Student: What is the target, and where is the site?

Tutor: It is a probable prefoldin subunit 6 from Protostomia, possibly just one domain. The site spans a helix, neighboring strands and their loops. The structures here are modeled, so every effect on binding is a prediction rather than a measurement.

Student: The target sequence is: MKQSNSDRRRGSLPPPSEKYHKALTQRQQLDGQLNENTAVKQELDLLKSGGEVYKLIGPVLVKQDLEEAKQNVTKRMDYIRSELKRTDDLLSGLDKKQDAHRESISKLQQQYQQAQVKASMKT

The starting binder, a nanobody, is: EVQLLESGGGEVQPGGSLRLSCAASGFTFSSTWMSWYRQAPGKQREWVSTINTGGNTYYAESVKGRFTISRDNAKNTLYLQMSSLRAEDTAVYYCAKMIALGGGILIARDSWGQGTLVTVKP

Co-folded model of the target and the binder:
């Protein structure tokens, strides 16, 4: 289905298809981050009390308290989940907007064809 | 099963140099991040240096510019070249395999060998 008359100039807003692509890319990145942090949490939960945890910060390793490290990963996972929900809500809204736009164009195309048929029949 | 055998320690004067070696077996050395740690008498074990699988190196501030970590994957051997040694470098030195998790997190399991003693005479 093609849009023939919907091209509008907007000075500050990206086109709807660009917003959808950016949101989809962000969702894919967030999902990857959640999977990575889930694997990290699973490994930390398995680590016995004699094990040691370090965080690479710039050029150095910094020793971490094990229970604090588990809590920090959990907090990061919760943040990522909330961002995923916001991104999913955005994608759902954009899908609904595009569906309404496609229906509007279809109705305009149908109205145009019917007007042409009526015009050709009057003579 | 995992075995780490440190060697090359000894006595040196301040400003001297030593090269430590760690022979590794029981795991795939070339795909494993490796570290050196040290423990002085009466103190907690502290991180000294790490080398990743791509050869990137990381150092504690106290040893940066004086120590060089390296690896020979064909010989399953980790090295620590120590230069400009000071009395505070006196410690038992341990190598360790590290498990690299995502997000910059690494873990060291509690399995330490006998280590190798470095003594820098005052």
């Amino acid at each position: 289905m093609k849009q023939s008359n919907s091209d509008r100039r907007r000075g500050s807003l990206p086109p709807p298809s660009e917003k959808y692509h950016k949101a989809l890319t962000q969702r894919q990145q967030l999902d990857g981050q959640l999977n990575e942090n889930t694997a990290v949490k699973q490994e930390l939960d398995l680590l016995k009390s004699g094990g040691e945890v370090y965080k690479l910060i710039g050029p150095v390793l910094v020793k971490q308290d094990l229970e604090e490290a588990k809590q920090n990963v959990t907090k990061r996972m919760d943040y990522i989940r909330s961002e995923l929900k916001r991104t999913d809500d955005l994608l759902s809204g954009l899908d609904k907007k595009q569906d309404a736009h496609r229906e509007s164009i279809s109705k305009l195309q149908q109205q145009y064809q019917q007007a042409q048929v009526k015009a050709s029949m009057k003579t | 099963e995992v075995q780490l055998l440190e060697s090359g320690g000894g006595e040196v004067q301040p400003g001297g140099s030593l090269r430590l070696s760690c022979a590794a077996s029981g795991f795939t050395f070339s795909s494993t991040w490796m570290s050196w740690y040290r423990q002085a008498p009466g103190k907690q074990r502290e991180w000294v240096s790490t080398i990743n699988t791509g050869g990137n190196t990381y150092y504690a501030e106290s040893v940066k510019g004086r120590f060089t970590i390296s690896r020979d994957n064909a010989k399953n051997t980790l090295y620590l070249q120590m230069s400009s040694l000071r009395a505070e470098d006196t410690a038992v030195y341990y190598c360790a395999k590290m498990i690299a998790l995502g997000g910059g997190i690494l873990i060291a399991r509690d399995s330490w060998g006998q280590g190798t003693l470095v003594t820098v005479k005052p």

Numbering sequentially along each chain, how do they meet?

Tutor: The binder's CDR3 backbone hydrogen-bonds along the target strand from E52 to L56, while its L101 and I107 rest against nearby side chains. Binder framework residues Y37 and W47, with T50 and Y58 in CDR2, cover target Y54, L56 and P59 to L61.

Student: What do Y58L in CDR2 and G103P in CDR3 do in the first trial?

Tutor: Together they are predicted to be harmful. Leucine keeps the tyrosine's contacts with target L56 and P59 and adds L61, but proline loses the glycine's backbone hydrogen bond to target K55. A stiffer loop may fit poorly, though either mutation could be responsible.

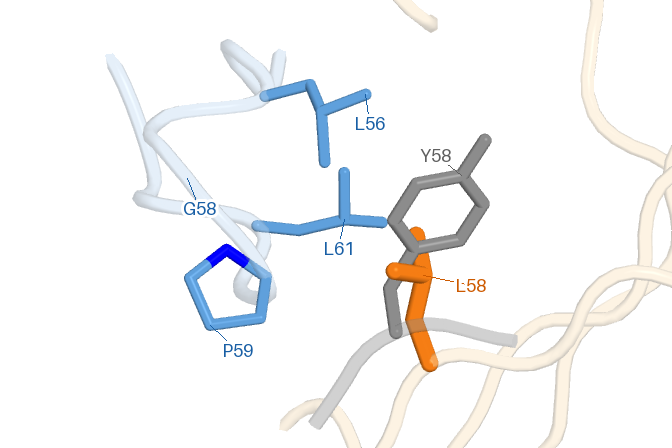
Binder Y58L, with the old side chain gray and the new one orange, beside target L56, P59 and L61 in blue. Each close-up shows one of several predicted models, with close polar atoms joined by dashes; the text counts only contacts that most of the models share.

Student: What about T50M in CDR2 with I105H in CDR3?

Tutor: That pair underperforms the start in silico. Methionine meets target L61 as threonine does. Histidine replaces a glancing contact with a backbone bond to target L56, and the pose shifts. Target L56 and Y54 now pair with binder 105 and 107 instead of 104 and 106, suggesting that the loop slips by a residue.

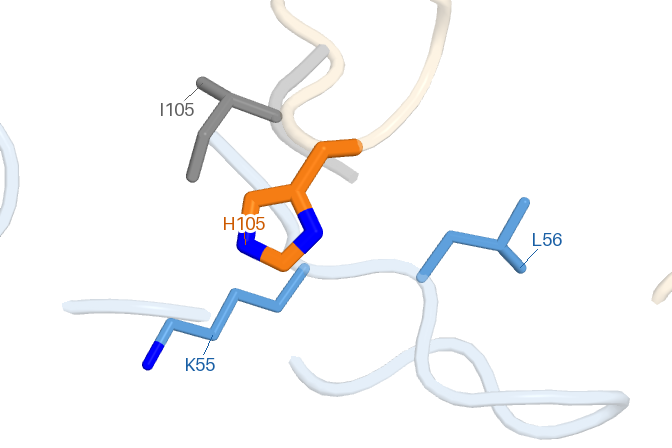
Binder I105H near target K55 and L56, with the old binder laid onto the new pose.

Student: And I107A with R109Q, both in CDR3?

Tutor: This variant is predicted to bind worse. Alanine still reaches target L47 but loses V53, and glutamine gives up arginine's faint contact with target E43 and L47. The hydrophobic patch probably suits something larger than alanine.

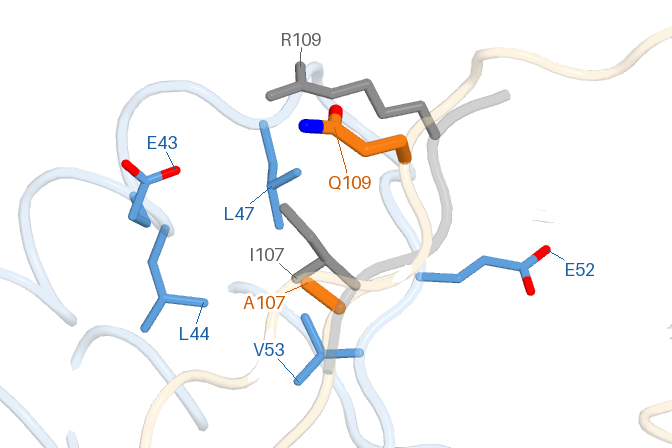
Binder I107A and R109Q beside target E43, L47 and V53.

Student: How does W33F in CDR1 fare with D110L in CDR3?

Tutor: It underperforms badly in silico. In the start, binder W33 grazes target L56, and D110 lies against G50 in a target loop. The variant has no reliable placement, so contacts cannot explain the drop.

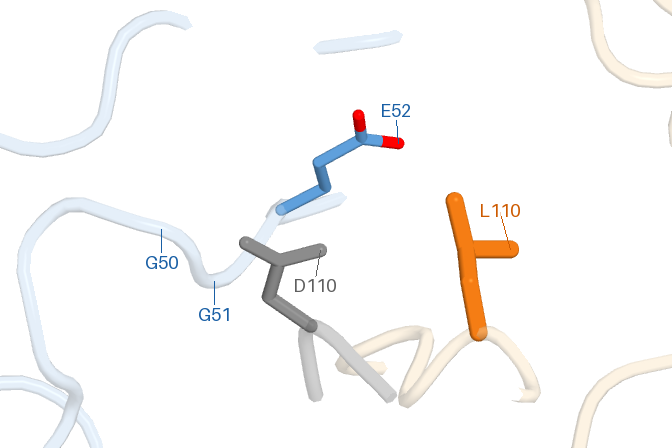
Binder D110L near target G50, G51 and E52, with the variant laid onto the earlier design's pose.

Student: What happens with G104D and R109K in CDR3?

Tutor: Predicted binding is far worse, and the binder's position becomes uncertain. The original G104 pairs its backbone with target L56. Since lysine preserves the charge at binder 109, losing the flexible glycine is the likelier cause, but that is an inference.

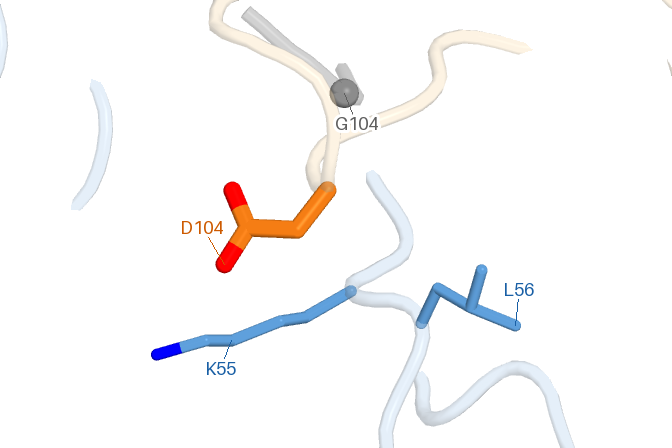
Binder G104D beside target K55 and L56.

Student: And A108P alone, in the same loop?

Tutor: It is predicted to be harmless, about level with the start, which remains the running best. Proline has no amide hydrogen, and alanine's backbone bond to target E52 disappears, as does binder G103's bond to target K55. The ring's packing against target E52 and Y54 may compensate.

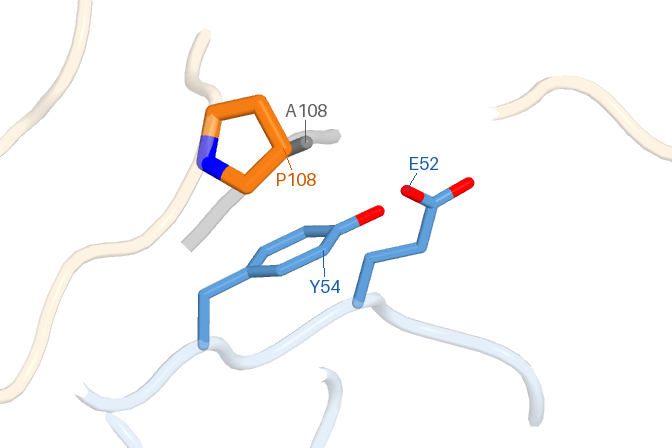
Binder A108P beside target E52 and Y54.

Student: What does I105D do?

Tutor: It is predicted to be harmful. Neither side chain touches the target much, yet the pose shifts: binder G103, G104 and L106 lose their backbone bonds, and I107 takes over pairing with target Y54. Because the histidine variant also slips, a hydrophobic residue here may help keep the strands aligned.

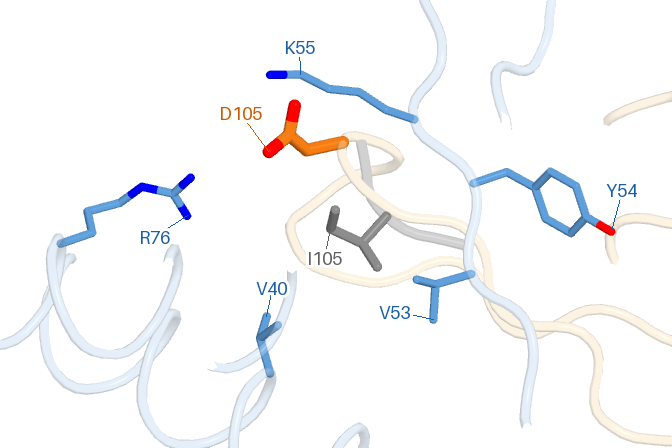
Binder I105D among target V40, V53, Y54 and K55.

Student: How about M98W and D110S, at opposite ends of CDR3?

Tutor: They are predicted to be very harmful. The original M98 brushes target Y54 and L61, while D110 meets target G50. Tryptophan might crowd the interface, but no dependable pose emerges to support that.

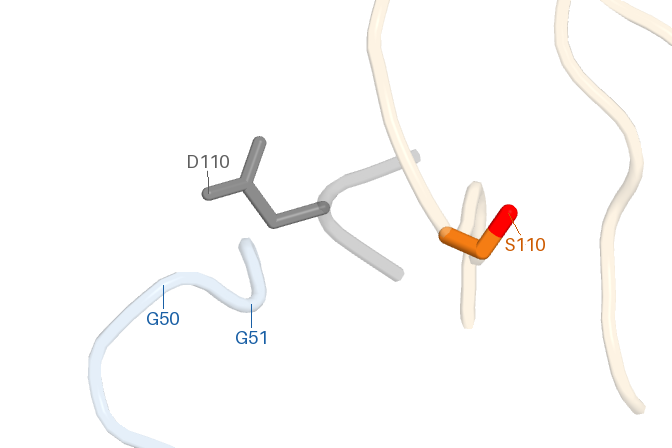
Binder D110S near target G50 and G51, with the variant laid onto the earlier design's pose.

Student: What comes of L101F in CDR3?

Tutor: Predicted binding is about unchanged, so leucine stays. Both side chains lie against V40 and E43 on the target helix, and phenylalanine also reaches A39. New hydrogen bonds appear elsewhere, but the extra contacts bring no clear gain.

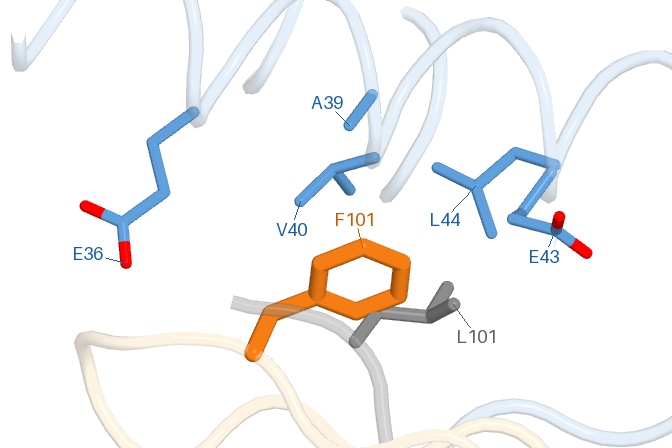
Binder L101F beside target A39, V40 and E43.

Student: And A108Q with D110G?

Tutor: This pair outperforms the start in silico and becomes the running best. Glutamine keeps the backbone bond to target E52, glycine only skims target G50 and G51, and binder Y37 gains a hydrogen bond to target Y54. Removing a negative charge near target E52 might help, although the serine variant, paired with M98W, shows that this is no guarantee. Neither mutation can take the credit alone.

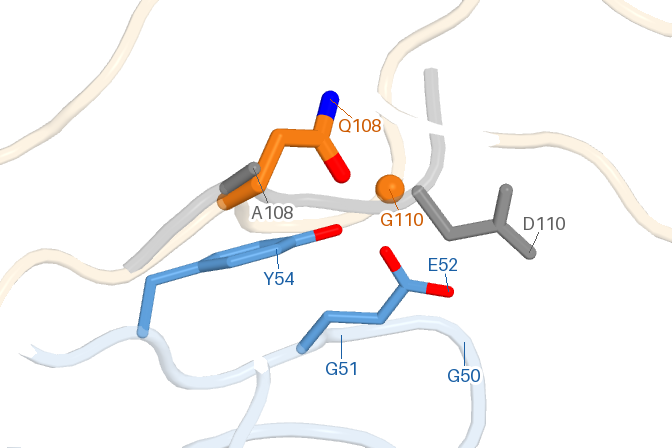
Binder A108Q and D110G beside target G50, G51, E52 and Y54.

Student: On that background, what do Y58L and I107G do?

Tutor: The variant is predicted to bind far worse than the running best. Leucine preserves contact with target L56 and P59, whereas glycine gives up isoleucine's packing against target L47 and V53. That echoes the alanine variant and points to binder 107, without clearing Y58L.

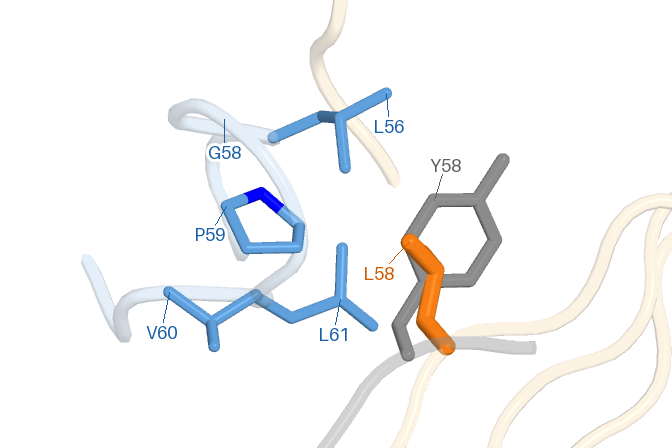
Binder Y58L near target L56, P59, V60 and L61.

Student: What about L106V in CDR3?

Tutor: It is predicted to be helpful and is carried forward. Valine retains the backbone bond to target Y54 and adds packing against target L61, while binder G103 gains a bond to target E36. Beta-branched residues favor extended strands, so valine may steady this pairing.

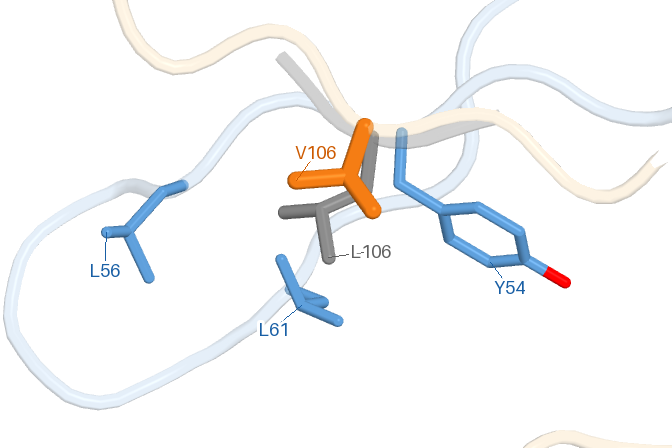
Binder L106V beside target Y54, L56 and L61.

Student: And L101V with V106A?

Tutor: In silico, they underperform the running best. Valine at binder 101 still meets target V40 and E43. Alanine keeps the backbone bond to target Y54 but no longer reaches L61. That loss plausibly matters, though shortening binder 101 could also contribute.

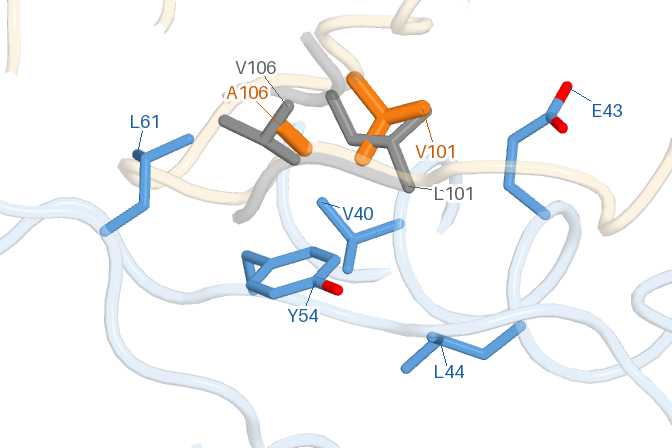
Binder V106A and L101V with target V40, E43, Y54 and L61.

Student: How do Y59R in CDR2 and G102Y in CDR3 fare?

Tutor: The variant is predicted to bind better and becomes the running best. Both original residues make only slight contact. Arginine now forms a backbone bond with target P59, and the new tyrosine lies against target E36 and N37, although binder G103 loses its bond to E36. Either mutation, or both, may account for the gain.

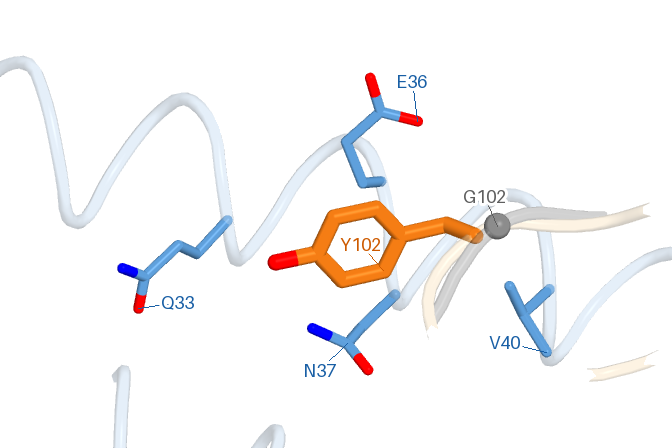
Binder G102Y beside target Q33, E36, N37 and V40.

Student: From there, what do L101F and G104D do?

Tutor: They are predicted to be harmful. Phenylalanine again adds target A39, and aspartate keeps the backbone bond to target L56 while packing against it. However, binder Y102 loses target N37, and binder G103 loses its bond to target K55. As L101F alone is neutral on the start, G104D is the likelier cause, perhaps by distorting the neighboring backbone.

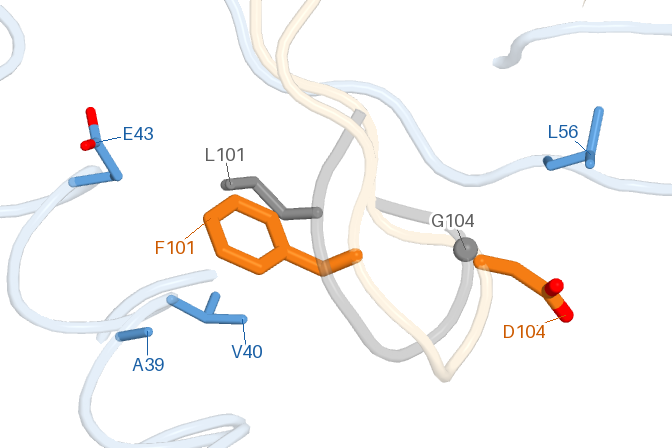
Binder L101F and G104D with target A39, V40, E43 and L56.

Student: Which design is best overall?

Tutor: The one carrying Y59R, G102Y, L106V, A108Q and D110G. It is predicted to bind far better than the start, with a confidently modeled interface. Its sequence is: EVQLLESGGGEVQPGGSLRLSCAASGFTFSSTWMSWYRQAPGKQREWVSTINTGGNTYRAESVKGRFTISRDNAKNTLYLQMSSLRAEDTAVYYCAKMIALYGGIVIQRGSWGQGTLVTVKP

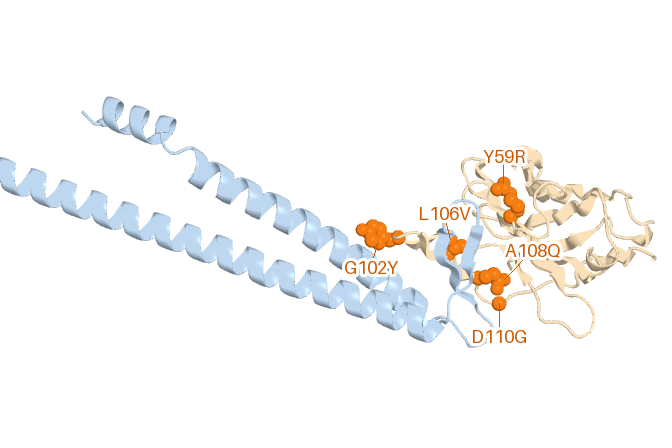
The whole final complex, with the target pale blue, the binder pale orange and side chains that differ from the start as orange spheres.

Student: So what does this target want from a binder?

Tutor: The predictions favor a CDR3 that pairs as a strand, with binder 104, 106 and 108 bonding to the backbones of target L56, Y54 and E52. Hydrophobic side chains support it: binder I105 against target V40, V106 against target L61, and I107 against target L47 and V53.

On the target helix, the models accept leucine or phenylalanine at binder 101, and the best design places its Y102 against target E36 and N37 and its R109 in a salt bridge with target E43. Binder Y37, W47 and Y58 provide aromatic cover over the target strands, and binder R59 bonds to the backbone of target P59. The support for R59 with Y102, and for Q108 with G110, applies to each pair together.

The predictions disfavor aspartate at binder 105. With less certainty, because the mutations come in pairs, they also argue against histidine there, proline at 103, aspartate at 104, and trimming 106 or 107 to a very small residue.